# Editing a nanobody against a bacterial KTSC domain protein

The surface this nanobody covers on its target, a bacterial KTSC domain-containing protein, spans strands, loops and a helical stretch. The strands are rich in aromatic side chains, while the loops are largely polar.

Target sequence: MERSPVSSSNVESVGYDEDSETLEVEFKNGTLYQYFDVPQSAFNGLVNADSVGGYLAENIKGVYRYSRV

Starting nanobody: EVQLLESGGGLVQAGDSLRLSCAASGRTSSIYPMGWFRQAPGKEREFVAAINLGRGSTYYADSVKGRFTISRDNAKNTVYLQMNSLKPEDTAIYYCAAERADGPPGIRYSDDYAYWGQGTQVTVSS

Predicted starting complex, target first:
Amino acid sequence: MERSPVSSSNVESVGYDEDSETLEVEFKNGTLYQYFDVPQSAFNGLVNADSVGGYLAENIKGVYRYSRV
Amino acid sequence: EVQLLESGGGLVQAGDSLRLSCAASGRTSSIYPMGWFRQAPGKEREFVAAINLGRGSTYYADSVKGRFTISRDNAKNTVYLQMNSLKPEDTAIYYCAAERADGPPGIRYSDDYAYWGQGTQVTVSS
């Protein structure tokens, strides 16, 4: 999945596949996670947030099913 | 930045209970998940239990499910592991671990946790 870099203390890059509704997050520790059934509005909120890490913590982590890649 | 201090370990008999504590200090805002891992001599470190502090969800290894309970006191930034019905196979060094809220969600994966305590020994004799 194509990912774009973000400015964050713990998130390196994020990507989204609209067809599969899959958000992919690369963390600065080198691990890669995919979150499933993520609506595009949530992805748009993440990339437009004042704090990418804060949005992830409040609105993505613990809300959507995920798998470590 | 964040320091974790475990306490409550010791030597007990099979069937006894123990309560472990892990106090977090330093830059502790939005720390989660927090959890416990253990390592027996000659074995790899294994997942025991974790709590997602944002949602309060708890997770357990199959080997401890029904016997161990993880909980948190949010006001004290402290996580507890209540260990009931202890067995000799529970003997290990128990480590507290934590990650920042904006870090990986890896509840069961030790390499996702950035902060670790020094460990506390639990010994269960038959």

All structures and outcomes here are computed, not measured, with each edit judged by how a model rates the predicted interface. Numbering is sequential along each chain and follows no antibody scheme. Every edit is made in the binder, and each variant is compared with the baseline, the best design so far.

## 1. What happens with Pro33 to Asp, Asp102 to Leu and Pro105 to Val?

The result is a predicted loss, and the starting design remains the baseline. CDR1 gains a negative charge, while CDR3 trades an acid and a proline for branched hydrophobic residues. Neither design is placed reliably on the target, so contacts cannot explain the difference.

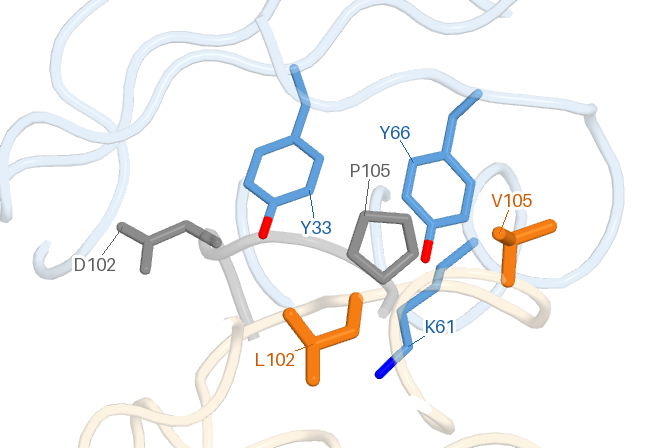
Pro105 to Val and Asp102 to Leu, with the old binder laid onto the new pose, old side chains in gray, new ones in orange and target Tyr33, Lys61 and Tyr66 in blue. The close-ups each come from a single predicted structure, whose polar contacts are dashed; the discussion ignores those that don't recur across predictions.

## 2. What does Pro33 to Leu do alone?

The modelled interface improves, and Leu33 joins the baseline. The binder now takes a definite pose, although this CDR1 leucine has no consistent contact with the target. The effect may be indirect, through the shape or packing of the loops.

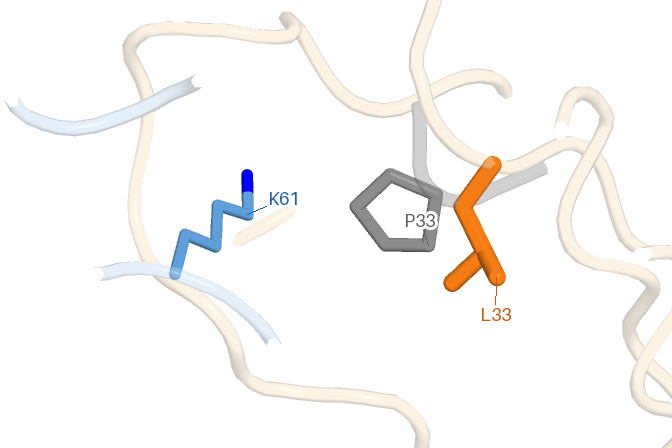
Pro33 to Leu, shown with target Lys61.

## 3. Does Ile107 to Val make a difference?

The prediction is essentially unchanged, so Ile107 stays. Both side chains only graze target Tyr66 from CDR3, which may be why removing a carbon matters so little.

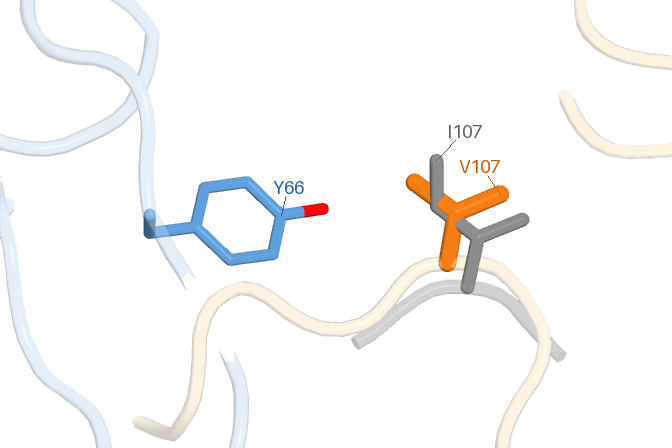
Ile107 to Val, shown with target Tyr66.

## 4. How do Tyr32 to Trp and Arg100 to Met fare?

They bring a predicted gain, and both are kept. In CDR1, Trp32 rests against target Lys61 as the tyrosine does, offering a broader ring to the lysine's long side chain. In CDR3, Met100 retains the backbone hydrogen bond to Lys61 but lacks the arginine's hydrogen bond to target Ser9.

Binder Asp102 also leaves Ser9 and exchanges a backbone bond to target Asn10 for a side-chain bond and packing, while binder Pro104 comes off target Tyr33. The larger ring or the removal of positive charge near Lys61 could help, but neither is isolated.

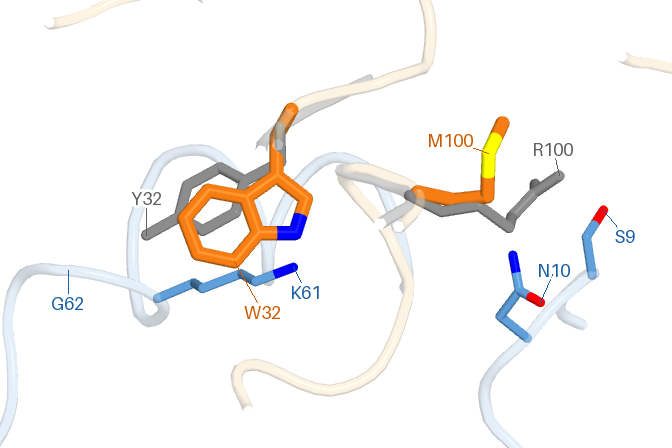
Arg100 to Met and Tyr32 to Trp, with target Ser9, Asn10, Lys61 and Gly62.

## 5. What follows from Ala101 to Gly, Gly106 to Tyr and Asp112 to Ser?

The modelled interface deteriorates sharply, and the edits are dropped. In the baseline, Ala101 makes a backbone hydrogen bond to target Lys61 and Gly106 brushes target Tyr33. Asp112 hydrogen-bonds to that tyrosine, lies against it and forms a salt bridge with target Arg68. The variant has no dependable pose, perhaps because shifting glycines and adding a bulky ring reshapes CDR3.

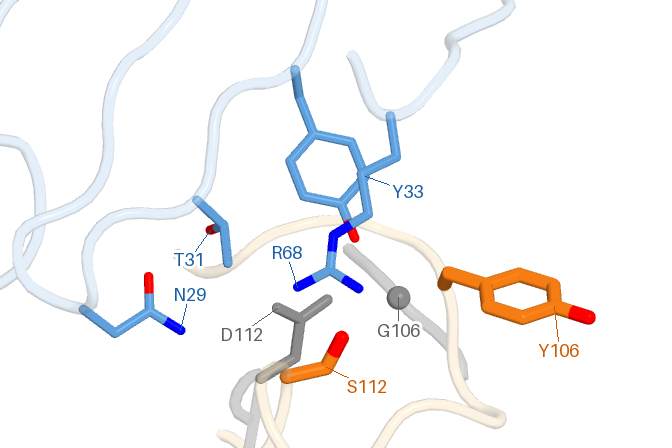
Asp112 to Ser and Gly106 to Tyr, laid onto the earlier design's pose, with target Asn29, Thr31, Tyr33 and Arg68.

## 6. What about Asp102 to Glu, Tyr109 to Leu and Asp111 to Ser?

A large predicted loss leaves the baseline as it is. All three original CDR3 residues engage the target: Asp102 bonds to Asn10 and nestles against it and Gly53, Tyr109 lies against Arg68, and Asp111 pairs with Arg68's charge while making a backbone bond to Asn29. With a longer acid, no ring and no salt-bridging group in these places, the binder's position becomes uncertain. Any of the edits could be responsible.

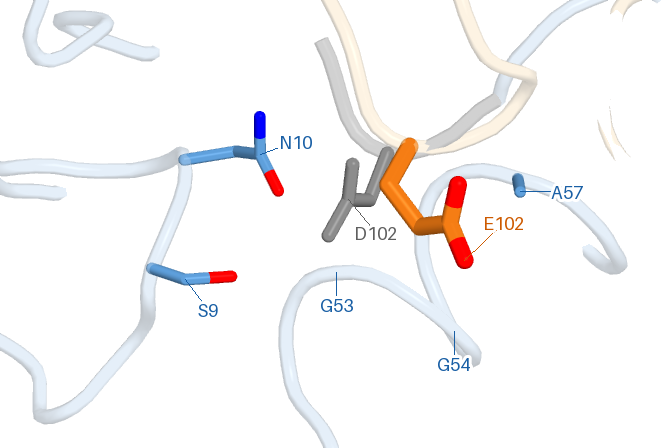
Asp102 to Glu, with target Ser9, Asn10, Gly53, Gly54 and Ala57.

## 7. What is the effect of Pro105 to Glu?

It gives a predicted loss and is not kept. Pro105 sits among target Phe27, Tyr33, Lys61 and Tyr66, with a backbone bond to Tyr66. Glutamate instead hydrogen-bonds to target Tyr35 and the Gly62 backbone, lying along Tyr35, Lys61 and Tyr66, while binder Pro104 and Gly106 pick up contacts with target Tyr33. In this version of the loop, the new contacts apparently do not make up for proline's fit among the rings.

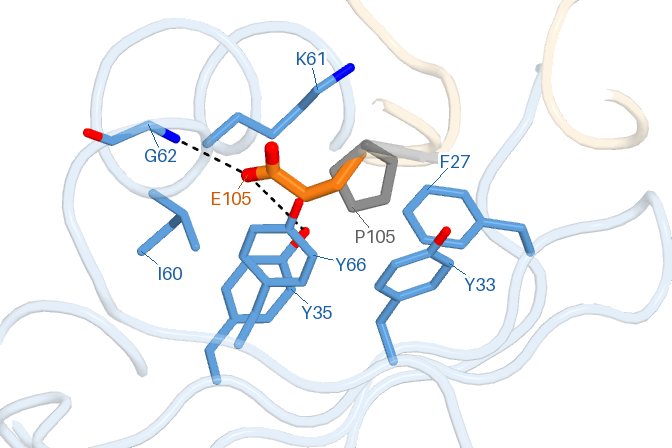
Pro105 to Glu, with target Phe27, Tyr33, Tyr35, Ile60, Lys61, Gly62 and Tyr66.

## 8. Where do Glu99 to Arg and Met100 to Ile lead?

They lead to a large predicted loss, and both are discarded. In the baseline, Glu99 skims target Lys61 and Met100 makes a backbone bond to it, whereas the variant cannot be placed with confidence. Arginine may repel the lysine, or isoleucine's branching may strain the start of CDR3.

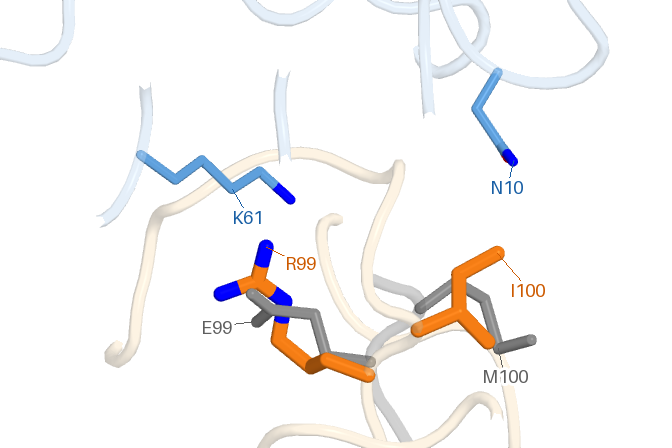
Met100 to Ile and Glu99 to Arg, with target Asn10 and Lys61.

## 9. How does the design respond to Ile107 to Pro?

The modelled interface deteriorates, so the baseline stands. Ile107 has no persistent target contact to lose, yet the pose becomes unreliable. Proline restricts the backbone, which may not suit CDR3 with its present neighbours.

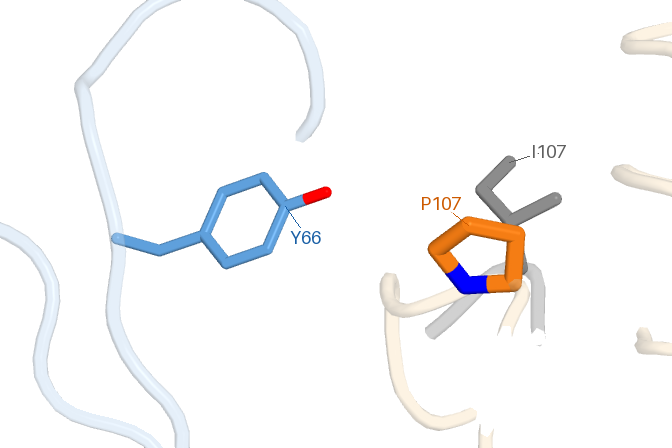
Ile107 to Pro, shown with target Tyr66.

## 10. What comes of Leu53 to Trp and Glu99 to Gln?

A predicted gain carries both into the baseline. Gln99 hydrogen-bonds to target Lys61, which glutamate hardly reaches despite its opposite charge. In CDR2, neither Leu53 nor Trp53 keeps contact with the target. The new bond is a plausible explanation, though an indirect contribution from tryptophan cannot be excluded.

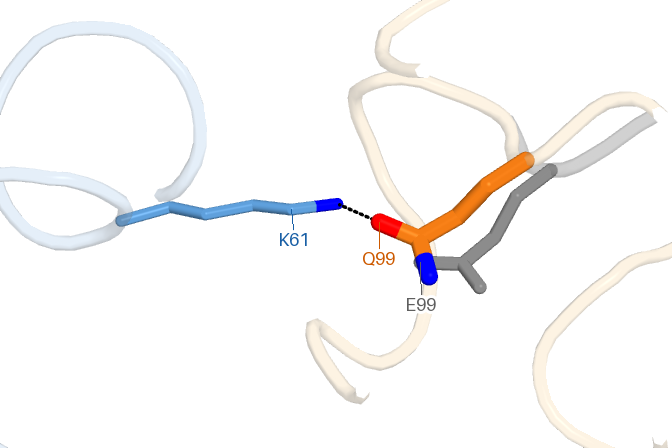
Glu99 to Gln, shown with target Lys61.

## 11. What does Asp112 to Ala do?

The modelled interface improves, and Ala112 is adopted. It gives up the salt bridge to target Arg68 and the hydrogen bond and packing with target Tyr33, which it now only brushes. Meanwhile, binder Pro105 gains packing against target Tyr35. The smaller residue may let CDR3 settle more comfortably, so a salt bridge in a model is not always worth keeping.

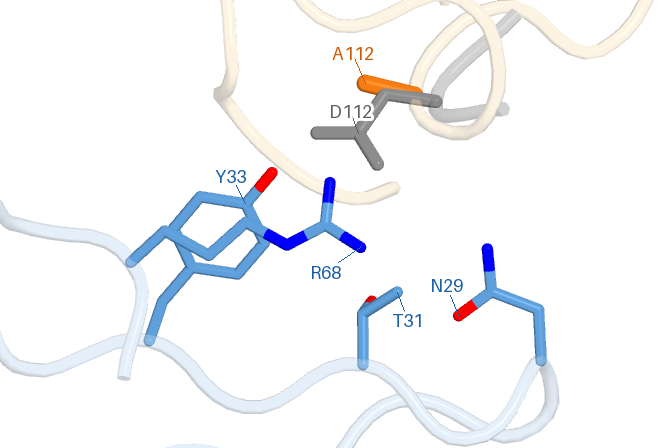
Asp112 to Ala, with target Asn29, Thr31, Tyr33 and Arg68.

## 12. How do Trp32 to Gln, Pro105 to Ile and Gly106 to Met fare?

The predicted loss is large, and none is retained. In the baseline, Trp32 covers target Lys61 and Gly62, Pro105 fits among target Phe27, Tyr33, Tyr35, Lys61 and Tyr66, and Gly106 lightly touches Tyr33 and Tyr66. The variant finds no reliable pose. Losing the tryptophan ring and crowding the middle of CDR3 are both possible causes.

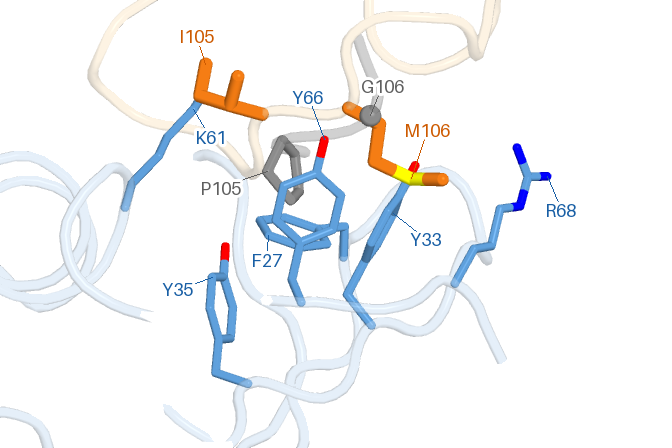
Pro105 to Ile and Gly106 to Met, laid onto the earlier design's pose, with target Phe27, Tyr33, Tyr35, Lys61, Tyr66 and Arg68.

## 13. What does Pro105 to Glu do in the current baseline?

Again the modelled interface deteriorates, and proline stays. Glutamate gains a hydrogen bond to target Tyr35 and moves the backbone bond from target Tyr66 to Tyr33, but loses proline's packing against Phe27 and Tyr33. Binder Gln99 and Pro104 also lose their hydrogen bonds to target Lys61, so the cost may extend along the loop.

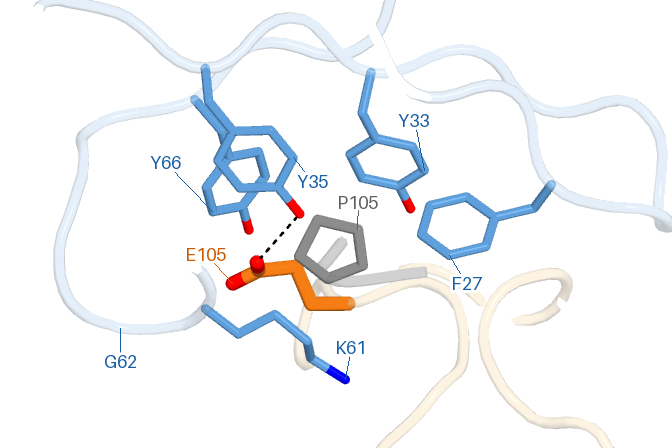
Pro105 to Glu, with target Phe27, Tyr33, Tyr35, Lys61, Gly62 and Tyr66.

## 14. What about Gly103 to Trp with Pro105 to Asp?

This pair produces a large predicted loss and is set aside. Gly103 makes a backbone bond to target Lys61, and Pro105 occupies the target's aromatic patch. Once they are replaced, the pose is uncertain. Tryptophan may not fit the turn that glycine allows, and a short acid may sit poorly among the rings.

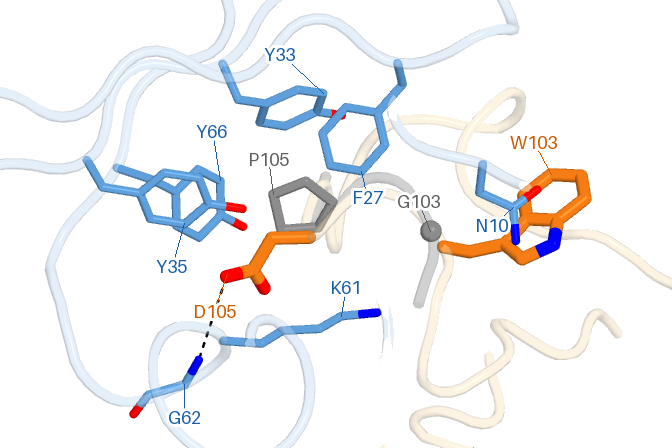
Pro105 to Asp and Gly103 to Trp, with target Asn10, Phe27, Tyr33, Tyr35, Lys61, Gly62 and Tyr66.

## 15. What happens with Pro105 to Glu, Ile107 to Pro and Arg108 to Asp?

Together they give a predicted gain and form the new baseline. Glu105 makes the same contacts as in variant 13, and the same bonds to target Lys61 disappear. Pro107 merely grazes target Tyr66, where Ile107 has a backbone bond, and neither residue at 108 holds a target contact.

These contacts do not explain the gain. Glu105 and Pro107 each give a loss alone in earlier baselines, so they may suit one another through loop shape. Alternatively, the charge reversal at 108 may favor a surface bearing target Lys61 and Arg68, but that edit is not tested separately.

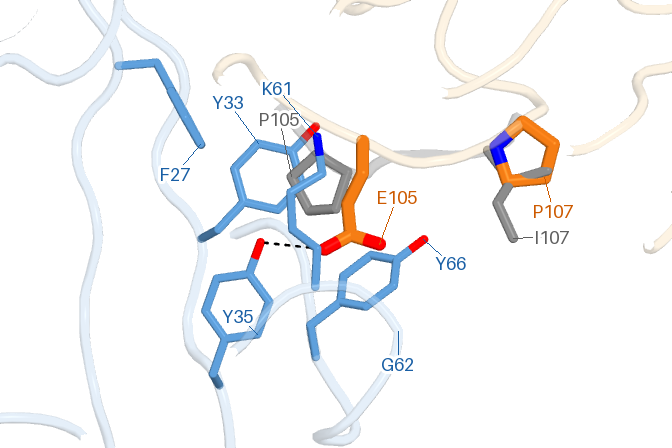
Pro105 to Glu and Ile107 to Pro, with target Phe27, Tyr33, Tyr35, Lys61, Gly62 and Tyr66.

## 16. Does Tyr109 to Asn make a difference?

The modelled interface deteriorates greatly, and Tyr109 stays. Its ring lies against target Arg68, whereas asparagine makes only glancing contact with Arg68 and target Tyr33. Aromatic rings pair well with arginine's flat, charged end, and this single edit suggests that the pairing matters here.

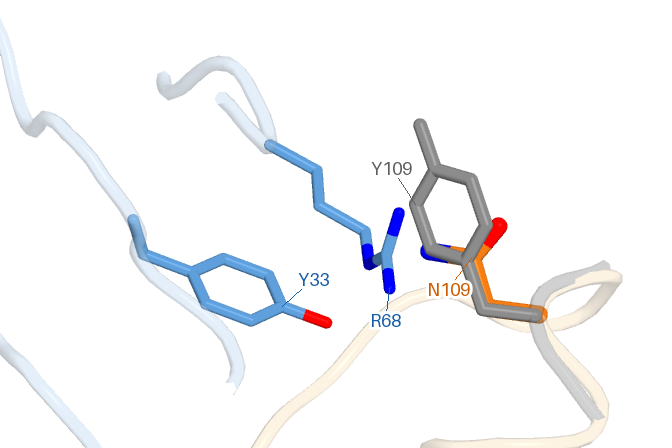
Tyr109 to Asn, with target Tyr33 and Arg68.

## 17. What follows from Trp32 to Tyr and Glu105 to Pro?

Restoring these starting residues brings a predicted loss, so the baseline holds. Tyr32 still rests on target Lys61, and Pro105 regains packing against target Phe27 and Tyr33 but has no contact with Tyr35. Binder Gln99 and Pro104 bond to Lys61 again and Gly106 bonds to target Tyr66, while binder Arg55 loses its bond to the backbone of target Gly62. Recovered contacts evidently do not ensure a gain, and the cost cannot be assigned to either edit alone.

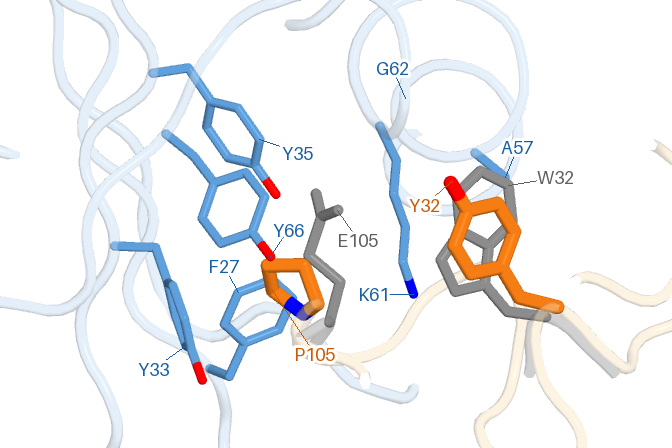
Glu105 to Pro and Trp32 to Tyr, with target Phe27, Tyr33, Tyr35, Ala57, Lys61, Gly62 and Tyr66.

## 18. Where do Asp102 to Ser and Gly106 to Ala lead?

The outcome is a large predicted loss, and neither is kept. Asp102 bonds to target Asn10 and sits against it and Gly53, while Gly106 skims target Tyr66. The variant has no trustworthy pose. Serine may be a poor substitute at Asn10, or the loop may need glycine's flexibility at 106.

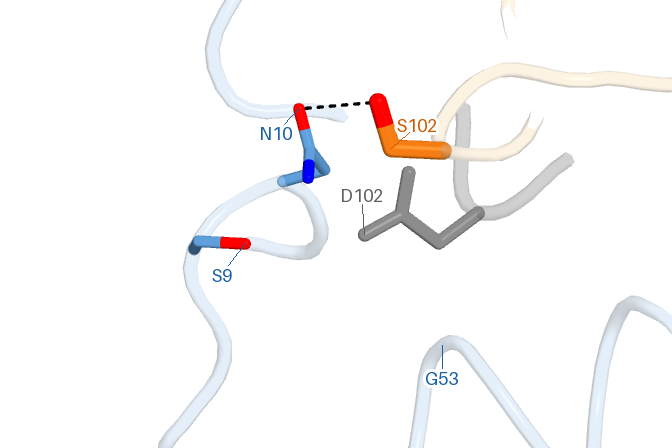
Asp102 to Ser, with target Ser9, Asn10 and Gly53.

## What does this target want from a binder?

The best design overall is variant 15, a large predicted gain over the start with a confidently modelled interface. It carries Trp32, Leu33, Trp53, Gln99, Met100, Glu105, Pro107, Asp108 and Ala112.

Final nanobody: EVQLLESGGGLVQAGDSLRLSCAASGRTSSIWLMGWFRQAPGKEREFVAAINWGRGSTYYADSVKGRFTISRDNAKNTVYLQMNSLKPEDTAIYYCAAQMADGPEGPDYSDAYAYWGQGTQVTVSS

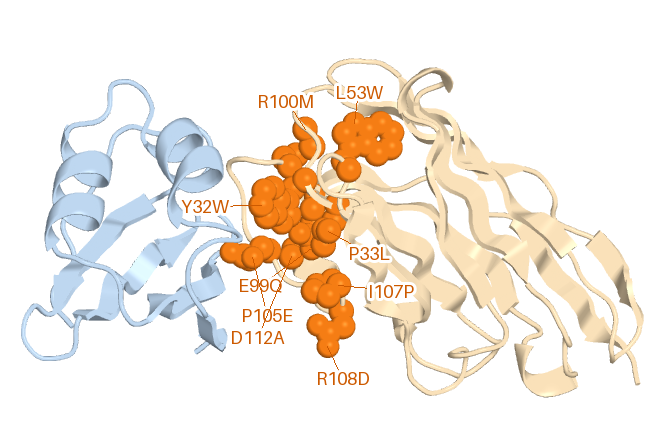
The final complex, with the target in pale blue, the binder in pale orange and side chains that differ from the start as orange spheres.

The predictions favor an interface carried mainly by CDR3. Target Lys61 is held by backbone hydrogen bonds from binder Met100, Ala101 and Gly103 and by an aromatic ring at CDR1 position 32, while CDR2's Arg55 reaches target Gly62. Binder Pro104 covers target Phe27 and Tyr33. At binder position 105, glutamate bonding to target Tyr35 is favored only alongside Pro107 and Asp108; without them, proline does better.

On the flanks, the predictions favor aspartate at 102 for target Asn10, and an aromatic ring at 109 and an acid at 111 for target Arg68. Single edits support Tyr109, a small Ala112 and Leu33, while the evidence for Asp102 and Asp111 comes from combinations.

The changes to avoid are removing the ring at 109 and, less certainly because they come with other edits, enlarging Gly103 or Gly106, replacing Asp102 or Asp111, and putting a positive charge at binder position 99 beside target Lys61.